Designing an antibody against a Fis family regulator

A glutamate on one of the target's helices sits against the VH domain of the starting antibody, offering both its charged side chain and its backbone. The target is a Fis family transcriptional regulator from Halorhodospira, possibly a single domain of it, and the binder is an antibody Fv. All structures and binding changes here are computer predictions, not observations.

Target sequence: MPERFSGAGRALISTVCTATTLLLAGAVQAAGGVDINAASADELASVLNGVGEARAEAIIEEREANGPFQDAEDLSRVSGVGPATLEENREQIRVDGAD

Starting design: VH: EVQLQESGPGLVQPSQSLSITCTVSGFSGKIPGIHWVRQSPGKGLEWLGVILRSGKAQYNAAFISRLSISKDNSKSQVFFKMNSLQTNDTAIYFCVRNHGGPTRDFYWGQGTLVTVSA VL: DVLMTQTPLSLPVSLGDQASISCRSSQTLSNSNGNTYLEWYLQKPGQSPKLLIYKVSNRASGVPDRFSGSGSGTDFTLKISRVEAADLGVYYCFQNLDGQGTFGGGTKLEIK

Numbering runs sequentially along each chain. Binder residues are marked VH or VL, and all others belong to the target. At the start, VH meets Glu61, Glu64 (that glutamate) and Ala65, while VL reaches Asp71, Asp74 and Arg77. Each mutant is made from, and compared with, the incumbent, the best design so far.

Could VH Arg53 to Tyr with VH Asn98 to His cost the binder some grip? The arginine makes a salt bridge and a backbone hydrogen bond to Glu64, and the asparagine grazes the stretch around Gly67. No, the predicted grip stays about the same, and the incumbent remains. VH Tyr53 keeps the backbone bond and rests against Glu57 and Ile60, while VH His98 finds no steady partner. That packing, and a new salt bridge from VH Arg104 to Asp96, may offset the losses.

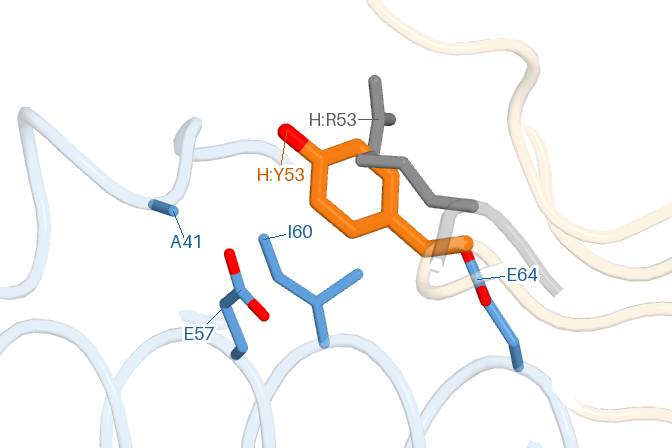
VH Arg53 to Tyr near Glu57, Ile60 and Glu64, with the old side chain gray, the new one orange and target residues blue. These views use one predicted model apiece and draw its polar contacts as dashes; the text counts only contacts that most of the models share.

Does VL Asn35 to Tyr with VL Asn96 to Glu weaken or strengthen the association? VL Asn35 hydrogen-bonds to Asp71 and Asp74, and VL Asn96 to the Asn66 backbone and Arg77. It weakens it greatly in the model, and both mutations are dropped. No reliable binding arrangement emerges. Glutamate cannot donate a hydrogen bond as asparagine does, and tyrosine is much bulkier, so either could be responsible.

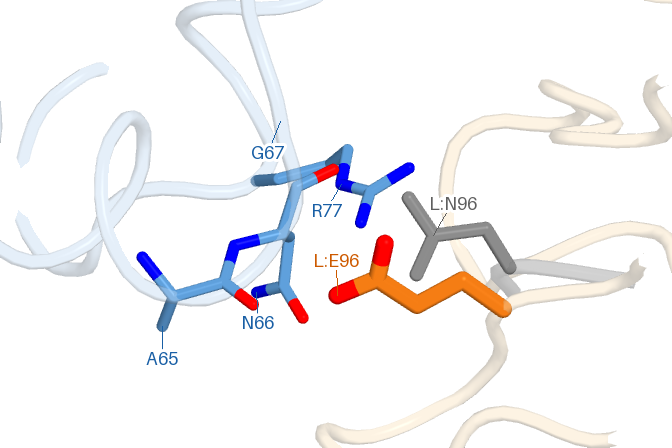
VL Asn96 to Glu, overlaid on the incumbent's pose near Asn66 and Arg77.

How do VH Gly33 to Leu and VL Asn33 to Val affect recognition? The glycine brushes Glu64, and the asparagine hydrogen-bonds to Ser76 and the Glu73 backbone. Predicted recognition suffers badly, and the incumbent stays. The model cannot place this mutant with confidence. Leucine may crowd Glu64, and valine's side chain cannot hydrogen-bond, but the effects cannot be separated.

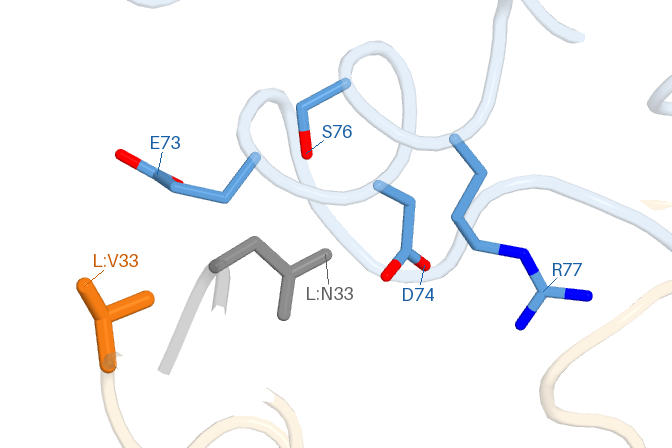
VL Asn33 to Val, overlaid on the incumbent's pose near Glu73 and Ser76.

Could VH Pro32 to Ala with VH Gly100 to Arg loosen the grip? The proline lies at the fringe of Glu64, and the glycine skims Asn37 and Pro68. No, the computed grip tightens, and this mutant becomes the incumbent. The binder shifts, VH Ala32 settles against Glu64, and VH Arg100 just reaches Ala98 and Asp99. Closer packing or a positive charge near an acidic tail might help, though neither mutation can claim the gain alone.

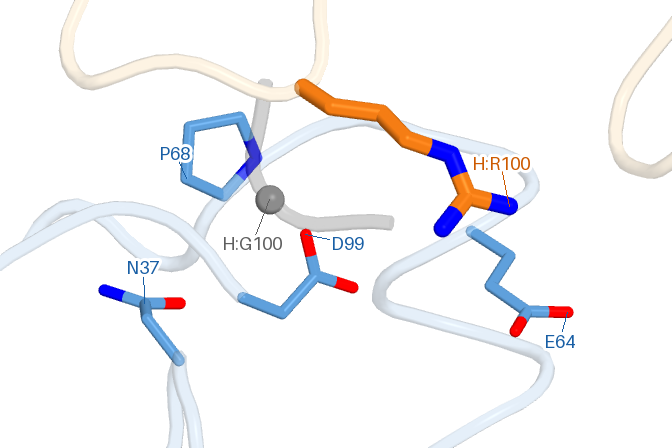
VH Gly100 to Arg, with Asn37, Glu64, Pro68 and Asp99.

Does VH Gly101 to Gln weaken or strengthen the association? The glycine makes only glancing contact with Pro68 and Ala98. It strengthens the modelled association and is carried forward. VH Gln101 lies against Gly97, and in the shifted pose VH Pro102 meets Pro68, while VH His35 moves its hydrogen bond from the Ala65 backbone to that of Glu64. A side chain here probably gives CDR-H3 a foothold on the target's tail.

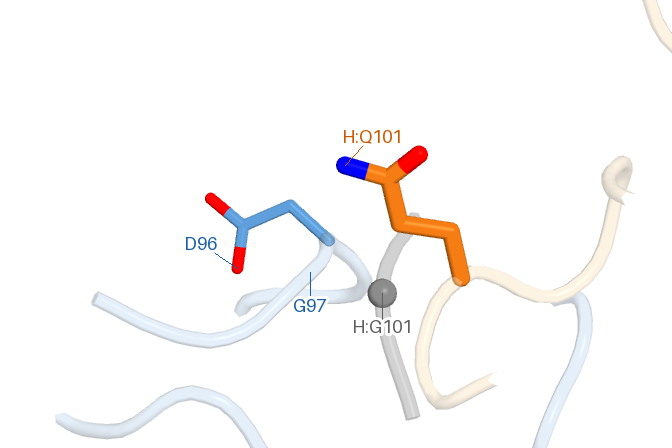
VH Gly101 to Gln beside Asp96 and Gly97, with the old binder overlaid on the new pose.

What do VH Gln58 to Tyr and VH Asn98 to Glu do to recognition? The glutamine hardly reaches Ala65, while the asparagine now rests on Pro68. Recognition is predicted to fall steeply, so neither is kept. There is no dependable pose to inspect. An added negative charge near Glu64 is a plausible problem, but the tyrosine could also be at fault.

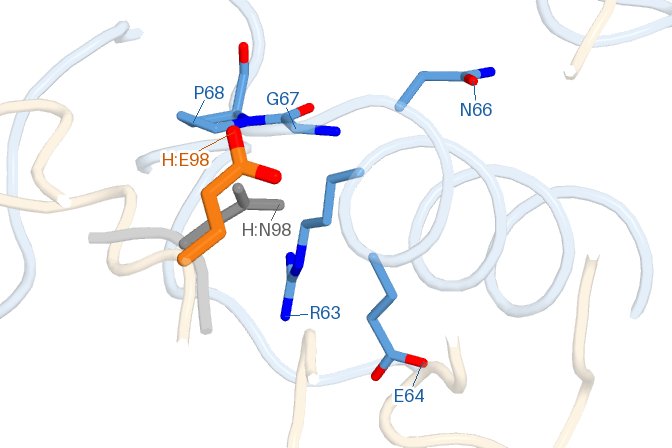
VH Asn98 to Glu, overlaid on the incumbent's pose near Glu64, Gly67 and Pro68.

Could VL Asn35 to His with VL Gly99 to Asn cost some grip? The asparagine bonds to Asp71 and Asp74, and the glycine sits loosely by Asn66 and Arg77. No, the expected grip is much as before, and the incumbent holds. VL His35 keeps only Asp71, while VL Asn99 hydrogen-bonds to Glu62, Asn66 and Arg77. Meanwhile VH Leu52 leaves Glu64 and VH Asn98 leaves Pro68, so the new bonds seem to be traded for old contacts.

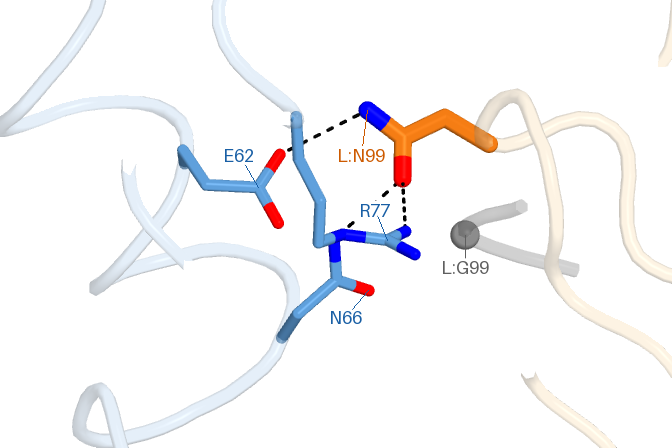
VL Gly99 to Asn, with Glu62, Asn66 and Arg77.

Does VH Arg100 to Ile with VL Asn33 to Ser weaken or strengthen the association? The arginine leans on Ala98, and the asparagine bonds to Ser76 and the Glu73 backbone. It weakens it sharply in the prediction, and the mutant is set aside. VH Ile100 contacts Asn37 and Ala38, VL Ser33 scarcely reaches Ser76, and VL Asn35 loses its bonds to Asp71 and Asp74. Both the missing charge and the shorter polar side chain may contribute.

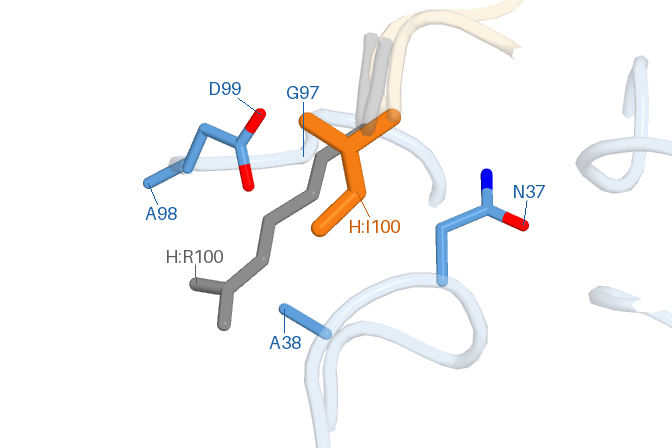
VH Arg100 to Ile, with Asn37, Ala38, Ala98 and Asp99.

How does VL Tyr37 to His affect recognition? The tyrosine hydrogen-bonds to Asp74 and lies against Asp74 and Arg77. Computed recognition suffers heavily, so tyrosine stays. VL His37 touches Gln70 instead, and the shifted binder loses the salt bridge from VL Lys55 to Asp74. The larger ring may be needed to hold VL in position.

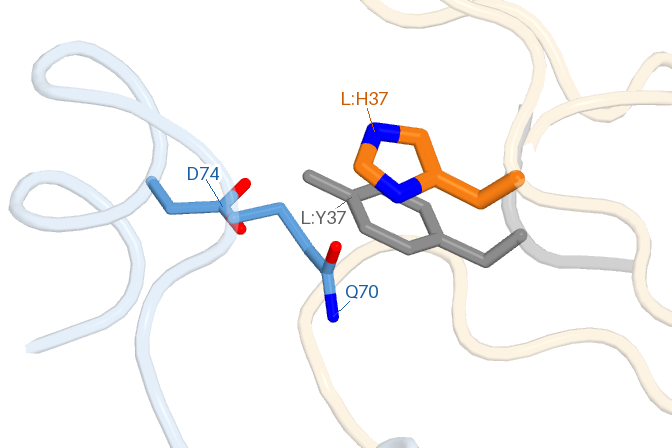
VL Tyr37 to His near Gln70 and Asp74, with the old binder overlaid on the new pose.

Could VH Arg53 to Leu with VL Tyr37 to Met loosen the grip? The arginine now bonds to Glu64 through its backbone alone, and the tyrosine engages Asp74 and Arg77. Yes, the predicted grip loosens greatly, and both are discarded. The model finds no convincing placement. Since VH position 53 tolerated tyrosine in an earlier pair, suspicion leans toward the loss of VL Tyr37, although leucine is not cleared.

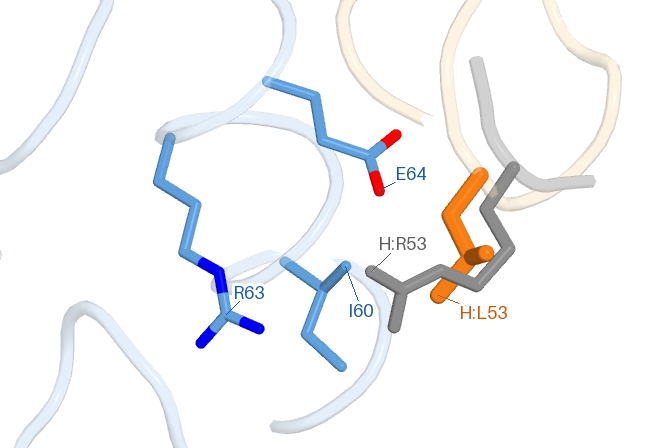
VH Arg53 to Leu, overlaid on the incumbent's pose near Ile60, Arg63 and Glu64.

Does VH Gln101 to Ser with VL Asn96 to Arg weaken or strengthen the association? The glutamine rests on Gly97, and the asparagine bonds to the Asn66 backbone and Arg77. It strengthens the computed association, giving a new incumbent. VH Ser101 hydrogen-bonds to the Gly97 backbone, and the VL Arg96 backbone bonds to Gln70. As the pose shifts, the VH Arg100 backbone bonds to Asn37 and VH Pro102 meets Val95 and Ala98, while VL gives up bonds to Glu73, Asp74 and Ser76. The pair appears to seat CDR-H3 more snugly against the tail.

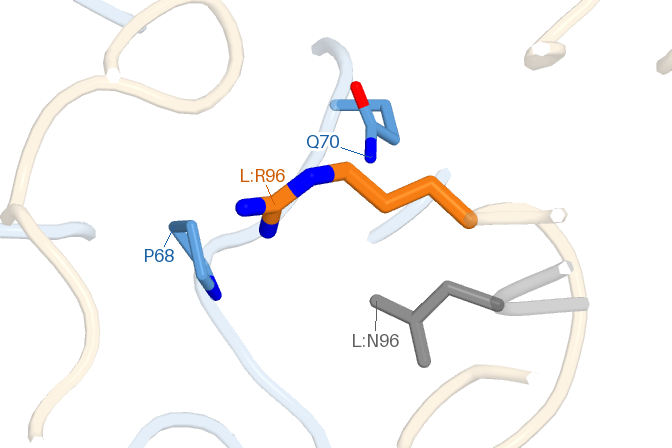
VL Asn96 to Arg near Pro68 and Gln70, with the old binder overlaid on the new pose.

What does VL Tyr37 to His do to recognition in this new setting? The tyrosine now simply lies against Gln70. Predicted recognition drops steeply, and the mutation is rejected. Histidine also touches Gln70, but the binder moves and VH Arg100 loses its bond to Asn37. The local contacts explain little, which again suggests that tyrosine supports the overall pose.

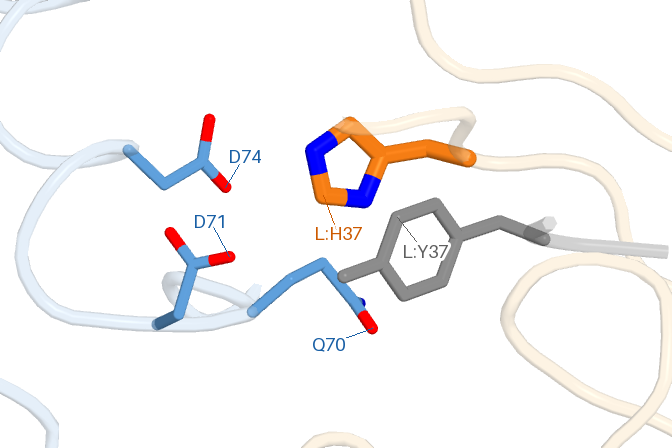
VL Tyr37 to His, with Gln70, Asp71 and Asp74.

Could VH Leu52 to Phe with VL Arg96 to Lys cost some grip? The leucine covers Glu64 and Ala65, and the arginine's backbone bonds to Gln70. Yes, the modelled grip is far looser, and the incumbent stands. VH Phe52 adds contact with Glu61 and VL Lys96 bonds to the Asn66 backbone, but VH Ser101 and VH Thr103 lose their bonds to Gly97. Either mutation might have pulled CDR-H3 out of place.

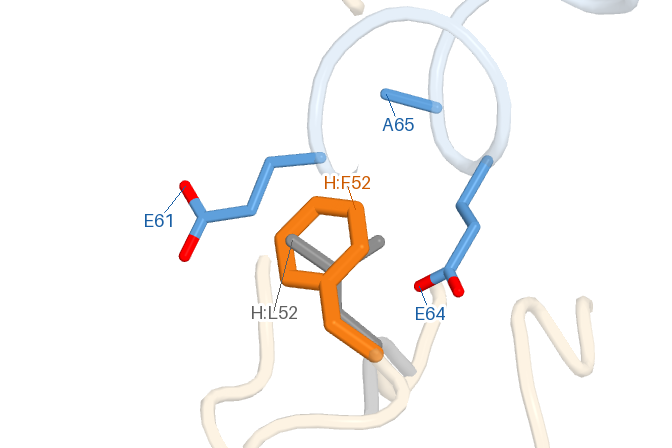
VH Leu52 to Phe, with Glu61, Glu64 and Ala65.

Does VL Arg96 to Lys alone weaken or strengthen the association? The arginine again starts with its backbone bond to Gln70. It weakens the predicted association severely, so arginine stays. Lysine bonds to Asn66 and the Ala65 backbone, while CDR-H3 loses contacts with Asn37, Val95 and Gly97. This mutation could account for the previous result by itself. Positive charge is evidently not enough, and arginine's shape may matter, though its backbone bond does not explain why.

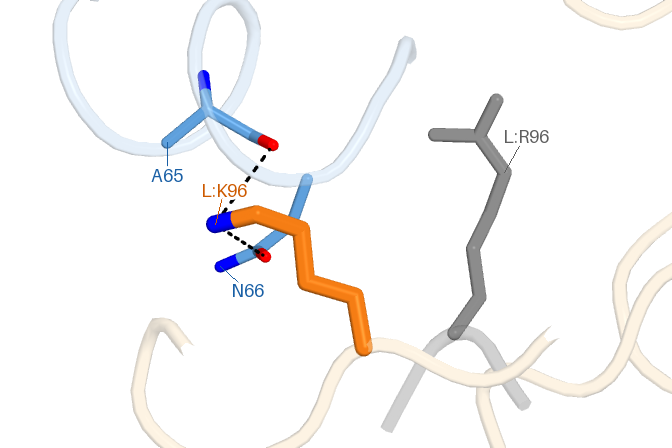
VL Arg96 to Lys near Ala65 and Asn66, with the old binder overlaid on the new pose.

How do VH Ser101 to Arg and VL Tyr54 to Asn affect recognition? The serine bonds to the Gly97 backbone, and the tyrosine grazes Asp99. Recognition suffers in the model, and neither is kept. VH Arg101 only skims Pro68, Asp96 and Gly97, VL Asn54 has no lasting contact, and VH Arg100 lets go of Asn37. Losing serine's hydrogen bond is a likely cost, although the VL change may share the blame.

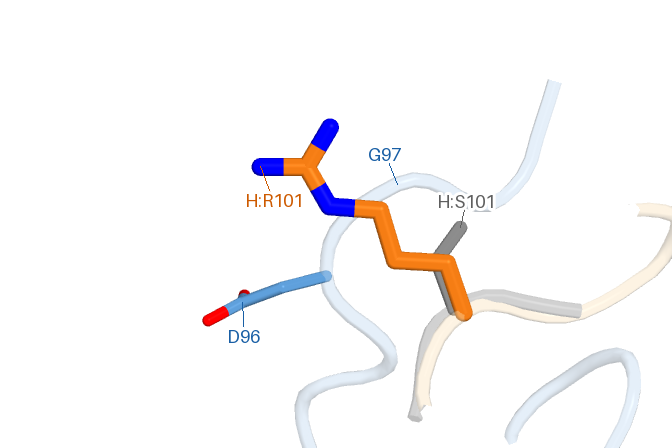
VH Ser101 to Arg beside Asp96 and Gly97.

The best design overall differs from the start by VH Pro32 to Ala, VH Gly100 to Arg, VH Gly101 to Ser and VL Asn96 to Arg. It is predicted to bind far better than the start, with a confidently modelled interface.

Final design: VH: EVQLQESGPGLVQPSQSLSITCTVSGFSGKIAGIHWVRQSPGKGLEWLGVILRSGKAQYNAAFISRLSISKDNSKSQVFFKMNSLQTNDTAIYFCVRNHRSPTRDFYWGQGTLVTVSA VL: DVLMTQTPLSLPVSLGDQASISCRSSQTLSNSNGNTYLEWYLQKPGQSPKLLIYKVSNRASGVPDRFSGSGSGTDFTLKISRVEAADLGVYYCFQRLDGQGTFGGGTKLEIK

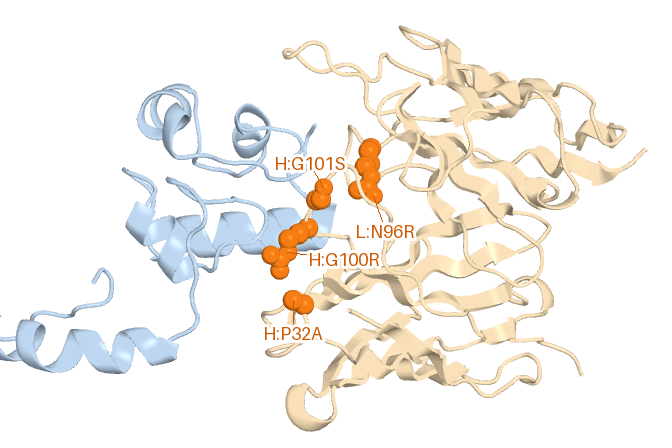
The final complex, with the target pale blue, the binder pale orange and the side chains that differ from the start as orange spheres.

The predictions favor a binder that spans the target's Glu64 helix, the loop from Pro68 to Asp71, and the tail around Gly97. On the helix, VH Ala32 and VH Leu52 supply compact nonpolar packing, VH His35 and the VH Arg53 backbone hydrogen-bond to Glu64, and VH Lys56 pairs with Glu61. In CDR-H3, the favored combination is VH Arg100 by Asn37 and Ala38, small hydroxyl side chains at VH 101 and 103 for the Gly97 backbone, and VH Pro102 against Pro68, Gln70, Val95 and Ala98. VL offers Asp71 hydrogen-bond donors in VL Asn31 and VL Asn33, and meets Gln70 with VL Tyr37 and VL Arg96.

The clearest changes to avoid are histidine at VL 37 and lysine at VL 96, each a large predicted loss on its own. Adding glutamate against this acidic surface also looks unfavorable, though it was tried only in paired mutations. New local contacts seem to be worth little if they come with a shift that loosens CDR-H3's hold on the tail.